# Side-chain requirements of a minibinder against a RidA family protein

A glutamate on the target, a RidA family protein from a Gammaproteobacteria bacterium, offers a binder both a charged side chain and a backbone with which a strand can pair. Around it lie two helical patches and a loop carrying threonine, proline, alanine and aspartate in succession. A 64-residue minibinder addresses this site with one helix and three strands. The structures and binding effects described here, however plausible, are computed rather than measured.

Target sequence: MRPLLLLILTWLLTSPALADQHVQHIVSEQAAALRLPFSDGVQVGNIIFMSGTLGVTPADFKLVSGGITTETHQIFANMKALLASQNASLSDIFKCTVMMRDIAEWPKFNEIYVTYFPGDKPARSAFGANGLALGAAVEMECWATAGSD

Starting binder: MKVYTYKEFTELMKENNVEEVEVGELETDSDDDYYYFYQEVAFIDKNGNEQKVLLKLYKRRKRQ

A model of the two together, with the target as the first chain:
Amino acid sequence: MRPLLLLILTWLLTSPALADQHVQHIVSEQAAALRLPFSDGVQVGNIIFMSGTLGVTPADFKLVSGGITTETHQIFANMKALLASQNASLSDIFKCTVMMRDIAEWPKFNEIYVTYFPGDKPARSAFGANGLALGAAVEMECWATAGSD
Amino acid sequence: MKVYTYKEFTELMKENNVEEVEVGELETDSDDDYYYFYQEVAFIDKNGNEQKVLLKLYKRRKRQ
């Protein structure tokens, strides 16, 4: 009776349930300075959930000129910087959602998108929307595994 | 290269009538407590010369 209760209590005290999943908010200097009502991303455990990302520069929060082509390149640059801050890279992305102002641009977007994933491709949803913030041509929300070590 | 906060760089852009910037490489630095991530940016100043600076972008606390 007594030895069995001590073993059960010891297992409960040594169980991994001591750690709650910590939510780490990832906020750029731009987002903080502008007091944006969202984080650039959040990390829960080893998964990074990035906010929908627009083709804006971190310098002035303005869309790069050139439509979906230049906006897509800038989106990937912005995601790379966020992921690097968490010791991760584009190859750690496993899921993306792509929102386009005009779904007819889907083939043009794909020509650029594929250059950023030369190996395994993330899972993906893509669709047209009734407009995007700042009049953007494209917005992407991607999720990644965090760098361990 | 000089490191700017977002607010400081916004003022620099106004002083030089800058409309567009070029985004360059990500630069990293660290101290005992933090990793720092800076965005290299380039612009044309009011005199027509290209300037390159670093913009504070992210920091991450080191694990203890």

In the starting model, binder Leu57 makes a backbone hydrogen bond with that glutamate, Glu29. The binder's helix rests against target Gln30, Ala33, Leu34 and the Thr57–Asp60 loop, while its strands also reach the target helix bearing Ala81 and Ser85. Each mutant is made from, and compared with, the baseline, meaning the best design so far.

## Tyr6Leu/Val23Pro

The Tyr6Leu/Val23Pro mutant is predicted to be a far worse binder than the baseline. Originally, binder Tyr6 lies against target Gln30, Ala33, Leu34, Ala59 and Asp60, and binder Val23 touches target Thr57. The mutant cannot be placed reliably on the target. Leucine may cover too little surface, and proline, lacking a backbone NH, may disrupt the first strand, but the two effects cannot be separated.

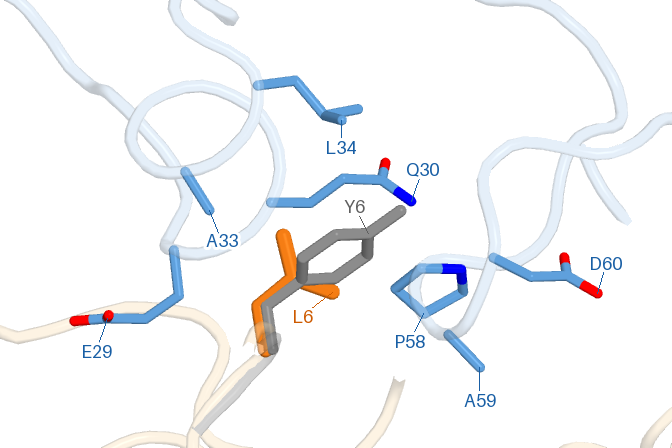
Tyr6Leu, laid onto the earlier design's pose, with the old side chain in gray, the new one in orange and target residues, including Gln30, Ala33, Leu34 and Asp60, in blue. In every panel, a dashed line is a polar contact in that particular model; the text counts only contacts that most of the models share.

## Lys56Arg

With Lys56Arg on the binder, predicted binding is down against the baseline. Lysine on the third strand already rests against target Glu29, and arginine adds a salt bridge to it. Elsewhere, binder Leu26 gains target Lys80, but binder Tyr6, Val23 and Arg60 lose their respective contacts with target Asp60, Thr57 and Gln86. The charge pair may come at the price of a poorer overall fit.

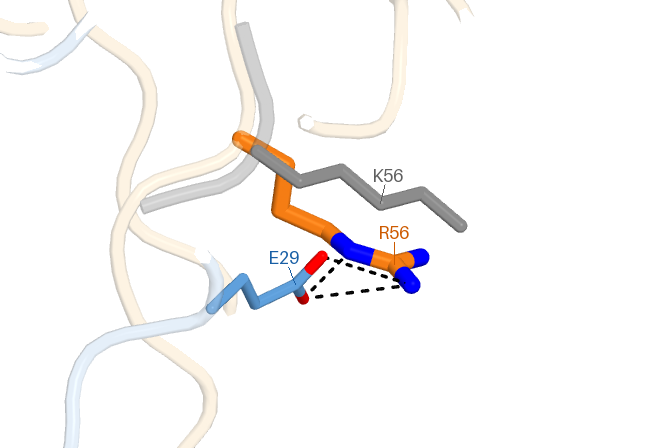
Lys56Arg beside target Glu29.

## Phe37Tyr

Phe37Tyr modifies the binder's second strand, and its computed affinity falls. Either ring contacts target Ala84 and Ser85, and tyrosine adds a hydrogen bond to the Ser85 backbone, while binder Arg60 loses target Gln86. The new bond perhaps fails to repay the cost of stripping water from the hydroxyl.

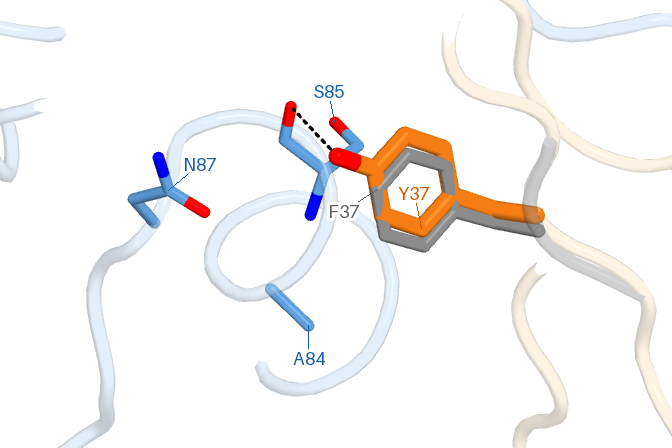
Phe37Tyr with target Ala84, Ser85 and Asn87.

## Val23Leu

The Val23Leu mutant looks, in the prediction, like a better binder than the baseline. Both side chains reach from the first strand to target Thr57. No new contact appears; indeed, binder Tyr6 and Val21 lose target Ala59, and binder Met13 loses target Asp60. The longer leucine may fit against the loop more comfortably, although the contacts do not explain the gain. Leu23 is carried forward.

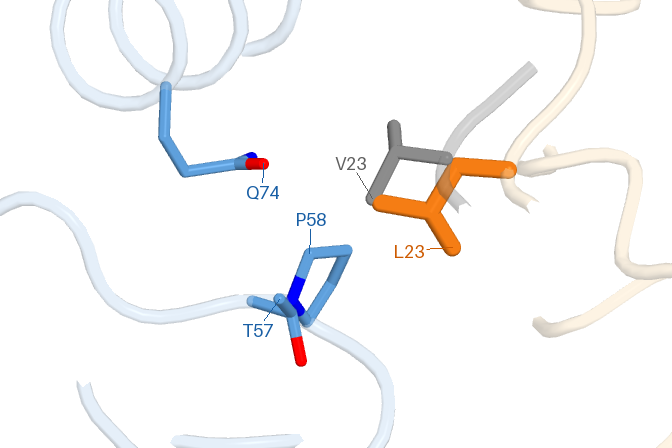
Val23Leu with target Thr57, Pro58 and Gln74.

## Asp33Asn

Asp33Asn on the binder leaves predicted binding flat. This loop position makes no lasting contact with the target as either acid or amide, so its charge appears to matter little. The baseline keeps aspartate.

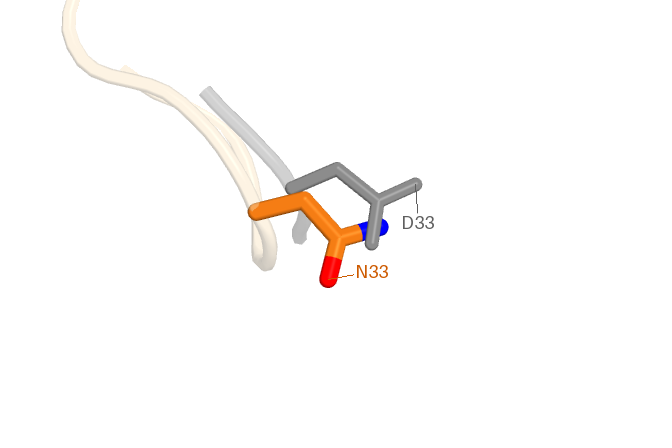
Asp33Asn on the binder, with no target residue near enough to be drawn.

## Tyr6Phe

When Tyr6Phe modifies the binder's helix, its expected affinity falls. In the current baseline, tyrosine lies against target Gln30, Ala33 and Leu34; phenylalanine keeps these and adds Ala59 and Asp60. Wider contact therefore does not ensure a better result. Since the swap removes only the hydroxyl, that group seems useful, although this baseline shows no hydrogen bond to account for it.

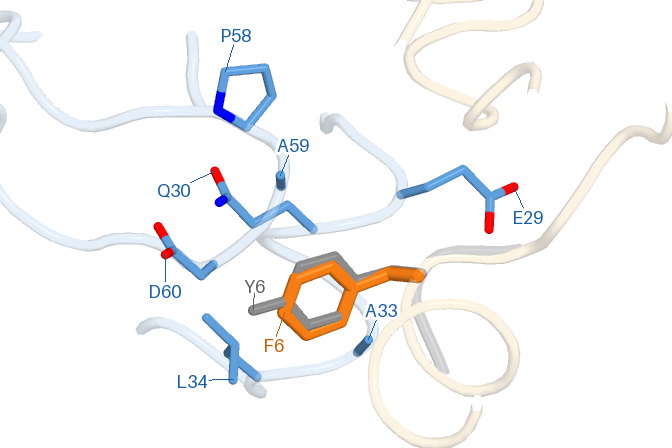
Tyr6Phe among target residues including Gln30, Ala33, Leu34, Ala59 and Asp60.

## Tyr35Lys/Arg60His

The Tyr35Lys/Arg60His mutant is modelled as a far worse binder than the baseline. Binder Arg60, on the third strand, hydrogen-bonds to the backbone of target Ser85, lies against Ser85 and Gln86, and forms a salt bridge with Asp149. Histidine, shorter and mostly neutral, only grazes Ser85 and Gln86. On the second strand, the swap at position 35 trades a marginal contact with target Asp149 for one with Asn87.

A new backbone hydrogen bond between binder Lys56 and target Gln30 does not compensate. Loss of the arginine's interactions is the likeliest cause, though neither swap is tested alone.

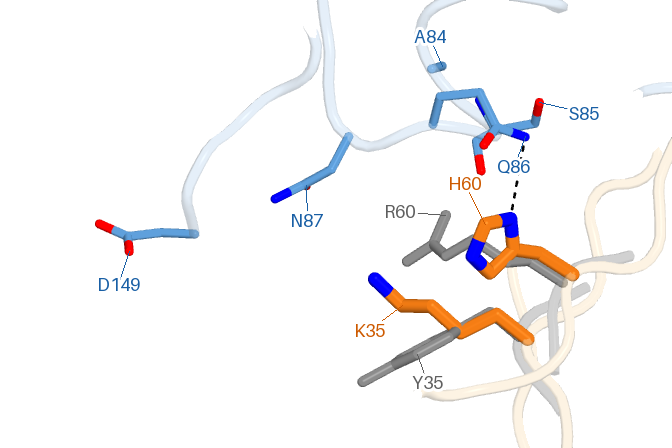
Tyr35Lys/Arg60His with target Ala84, Ser85, Gln86, Asn87 and Asp149.

## Thr10Gln

With Thr10Gln on the binder, predicted binding is up on the baseline. Threonine at this helix position has no stable partner on the target, whereas the longer glutamine hydrogen-bonds to the backbone of target Ala59. Binder Tyr6 also gains a hydrogen bond to the backbone of target Asp60, binder Lys56 a backbone hydrogen bond with target Gln30, and binder Tyr58 a contact with target Asp40.

Loops often leave backbone groups free for polar partners, and engaging them here plausibly steadies the binder's helix. Gln10 joins Leu23 in the baseline.

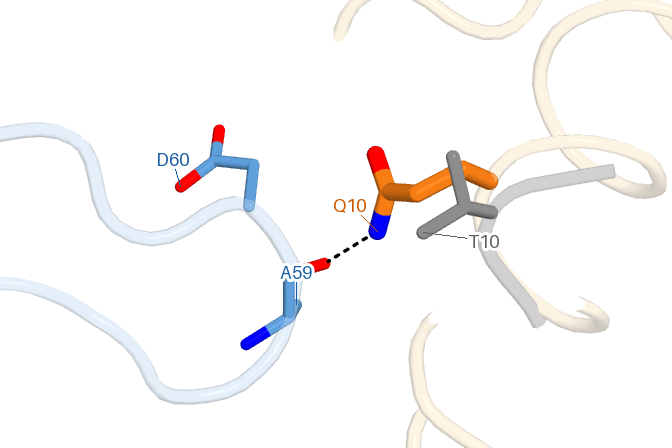
Thr10Gln with target Ala59 and Asp60.

## Lys56Arg in the Leu23/Gln10 background

Lys56Arg now modifies the updated binder, and its computed affinity falls. Arginine again forms a salt bridge with target Glu29, but the backbone hydrogen bond with Gln30 disappears. Binder Tyr6 gains target Glu29 while losing both its packing and its hydrogen bond at Asp60, and binder Leu23 moves from target Thr57 to Pro58. In both backgrounds, arginine seems to disturb the binder's seating on the loop.

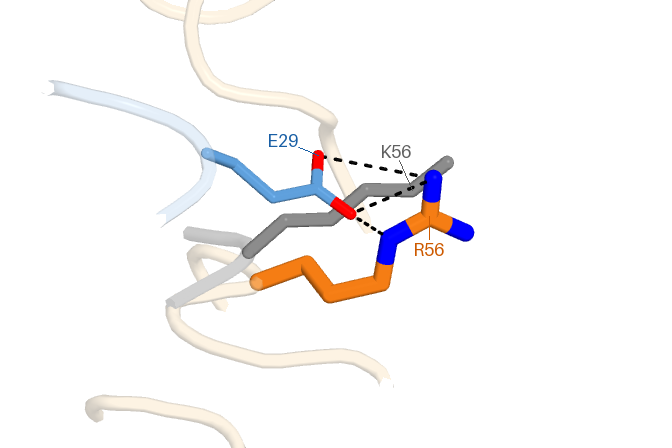
Lys56Arg and target Glu29.

## Val21Met

The Val21Met mutant is predicted to bind neither better nor worse than the baseline. Valine in this binder loop only brushes target Ala59, and methionine brushes Ala59 and Asp60. The extra length apparently finds no firm surface, and valine stays.

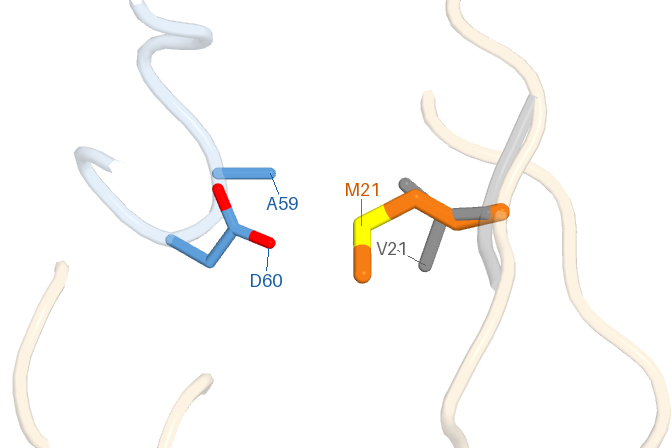
Val21Met near target Ala59 and Asp60.

## Phe37Gln/Leu55Phe

Phe37Gln/Leu55Phe on the binder takes modelled binding below the baseline. Glutamine keeps target Ser85 but exchanges Ala84 for Ala81, bonding to its backbone. On the third strand, phenylalanine covers target Pro58 and Ala59 as leucine does. Binder Tyr6, however, gives up target Leu34 and Asp60 for contact with Glu29 and a hydrogen bond to Gln30. The bulkier residue at 55 may displace the helix, but either swap could be responsible.

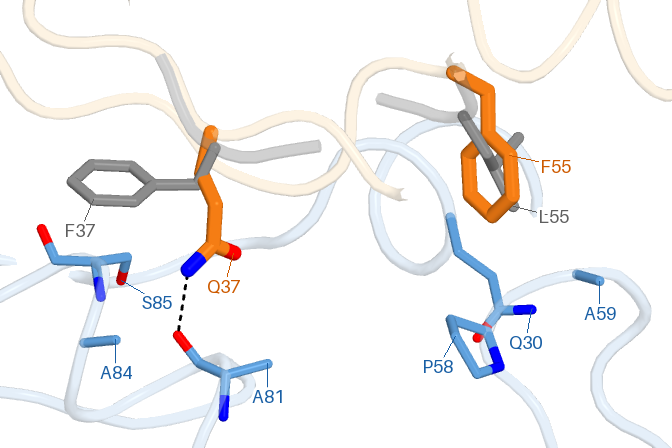
Phe37Gln/Leu55Phe with target residues including Pro58, Ala59, Ala81 and Ser85.

## Lys7Tyr/Phe37Thr

Lys7Tyr/Phe37Thr modifies the binder's helix and second strand, and its predicted affinity rises. Lysine merely rests on target Ala33, whereas tyrosine also hydrogen-bonds to its backbone. Threonine keeps target Ser85 and gives up Ala84. Meanwhile, binder Tyr35 settles against target Asp149, and binder Arg60 stops packing against target Ser85 while still bonding to its backbone.

The gain could come from the added bond, from a compact residue that suits a strand, or from both. The two swaps enter the baseline together.

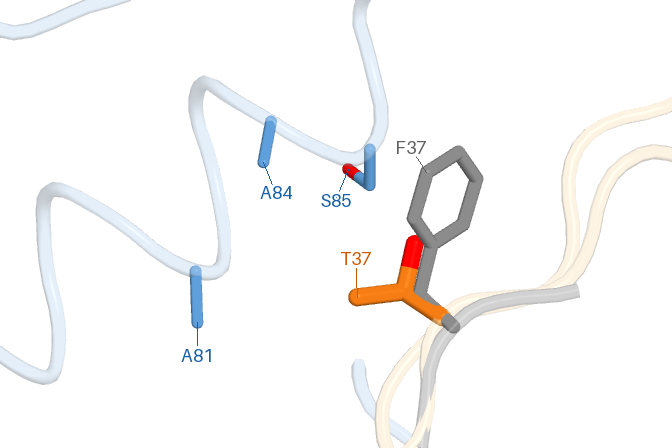
Phe37Thr with target Ala81, Ala84 and Ser85.

## Tyr35Phe/Lys56Tyr

The Tyr35Phe/Lys56Tyr mutant looks about equal to the baseline in predicted binding. Phenylalanine preserves the contact with target Asp149, and tyrosine preserves both the contact with target Glu29 and the backbone hydrogen bond with Gln30. Binder Thr5 also reaches Glu29. Neither the hydroxyl at 35 nor the positive charge at 56 appears essential, and the swaps are not retained.

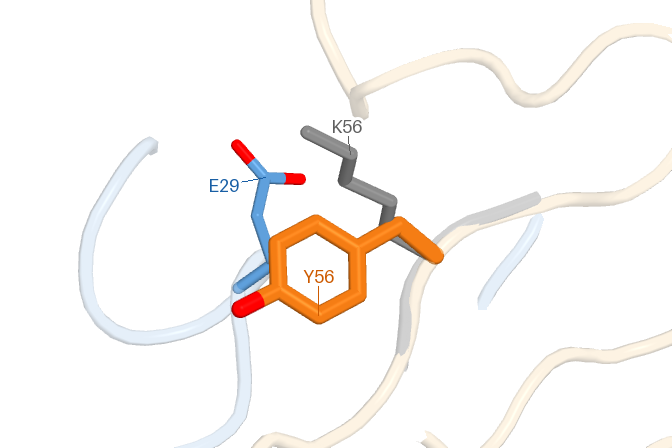
Lys56Tyr beside target Glu29.

## Gln39Phe

With Gln39Phe on the binder, computed binding drops relative to the baseline. Glutamine on the second strand hardly reaches target Pro58, while phenylalanine contacts Pro58, Ala77 and Ala81. Other contacts form too, including binder Thr37 with target Ala81, but binder Tyr58 loses target Asp40. The ring may act as a wedge that shifts its neighbours, though the contacts alone do not settle the cause.

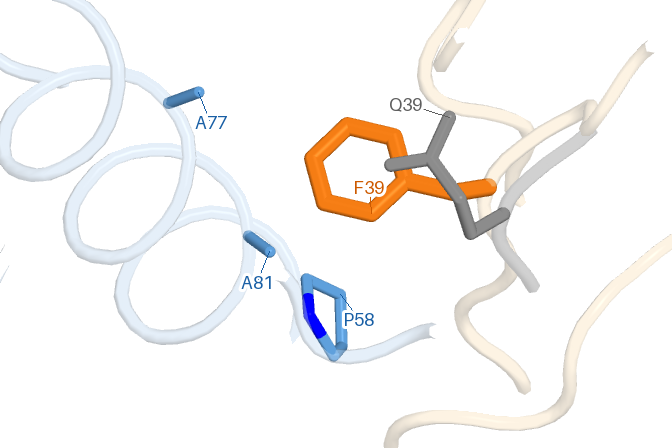
Gln39Phe with target Pro58, Ala77 and Ala81.

## Val21Leu/Leu55Tyr

When Val21Leu/Leu55Tyr modifies the binder, its expected affinity falls. Leucine at 21 replaces a glancing contact with target Ala59 by a firmer one with Asp60. Tyrosine at 55 keeps target Ala59 but trades Pro58 for Glu29. Binder Tyr6 loses its hold on target Asp60, and binder Leu23 slides from target Thr57 to Pro58. This resembles the earlier mutant with a ring at 55, which suggests crowding there without clearing Val21Leu.

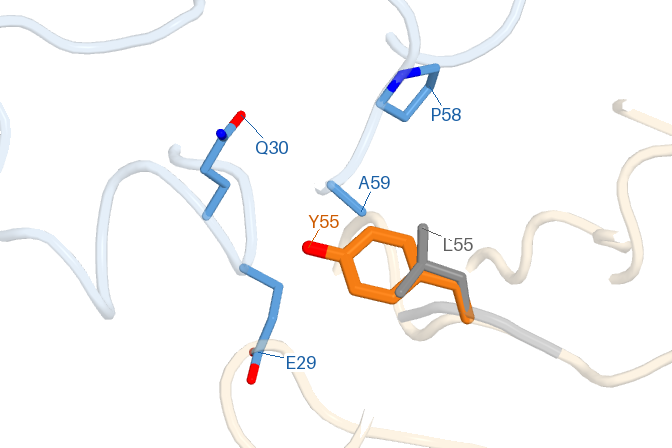
Leu55Tyr with target Glu29, Gln30, Pro58 and Ala59.

## Leu55Phe/Arg63His

The Leu55Phe/Arg63His mutant is predicted to be a far worse binder than the baseline. Phenylalanine retains target Ala59 but loses Pro58. Binder Tyr6 again parts from target Asp60, and binder Tyr35 from target Asp149. Position 63, in a binder loop, has no persistent target contact before or after. Suspicion thus falls on the ring at 55, although an indirect effect of removing the arginine's charge remains possible.

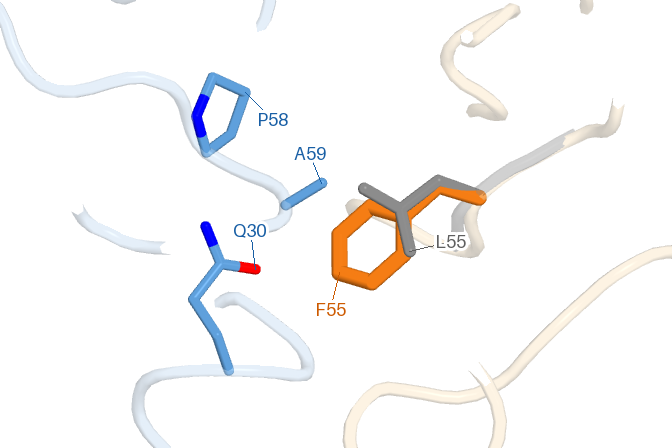
Leu55Phe with target Gln30, Pro58 and Ala59.

## Phe9Leu

Phe9Leu on the binder leaves modelled binding level with the baseline. Both residues reach from the helix to target Ala59, which binder Tyr6 now touches as well. A smaller hydrophobic side chain seems sufficient against alanine's methyl group, but brings no advantage, and phenylalanine stays.

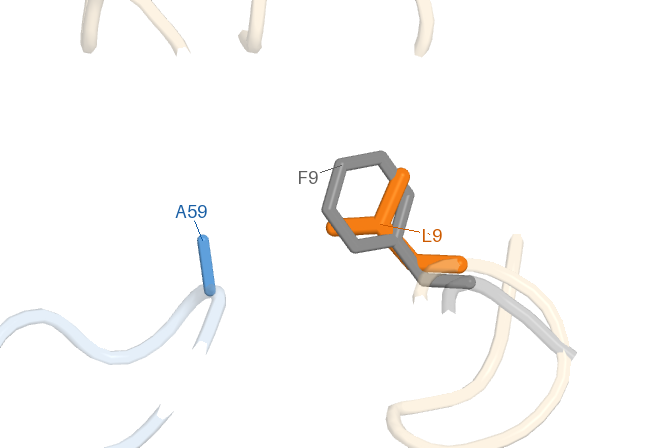
Phe9Leu beside target Ala59.

## Lys7Tyr/Thr10Gln/Val23Leu/Phe37Thr

The best design overall carries these four swaps. It is predicted to bind far better than the starting binder, and its interface is modelled with confidence.

Final binder: MKVYTYYEFQELMKENNVEEVELGELETDSDDDYYYTYQEVAFIDKNGNEQKVLLKLYKRRKRQ

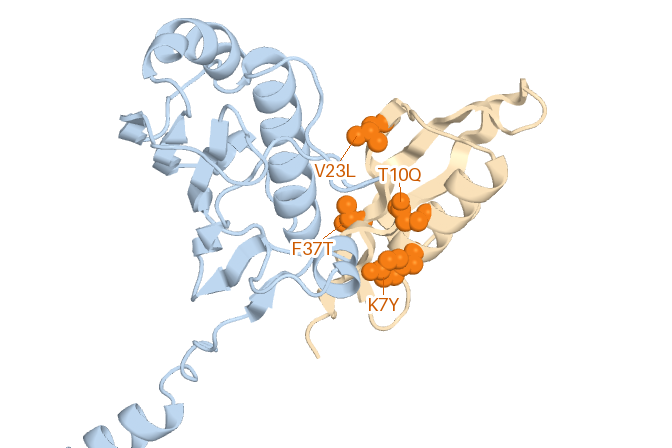
The whole final complex, with the target in pale blue, the binder in pale orange and the side chains that differ from the start as orange spheres.

Against this target, the predictions favor a helix whose side chains can hydrogen-bond to exposed backbone: binder Tyr6 to target Asp60, Gln10 to target Ala59 and Tyr7 to target Ala33. Single swaps support tyrosine at 6 and glutamine at 10, while Tyr7 is supported only together with the compact Thr37. Against the target's Thr57–Ala59 stretch, leucine is favored at binder positions 23 and 55, and either leucine or phenylalanine serves at 9.

The binder's third strand carries much of the remaining interface. Its Leu57 pairs with the backbone of target Glu29, and its Tyr58 spans target residues Ile26 to Ser28, Asp40, Ala81, Leu82 and Ser85, although neither binder position is varied. Position 60 appears to need the reach and charge of arginine to engage target Ser85 and Asp149.

The predictions disfavor arginine at binder position 56, tyrosine at 37 and phenylalanine at 39. On the evidence of paired swaps, aromatic rings at 55 and the combinations Tyr6Leu/Val23Pro and Tyr35Lys/Arg60His are also best avoided. Extra contacts, even a salt bridge, do not by themselves improve predicted binding, and once binder Tyr6 is bonded to the backbone of target Asp60, every mutant that loses that bond fares worse.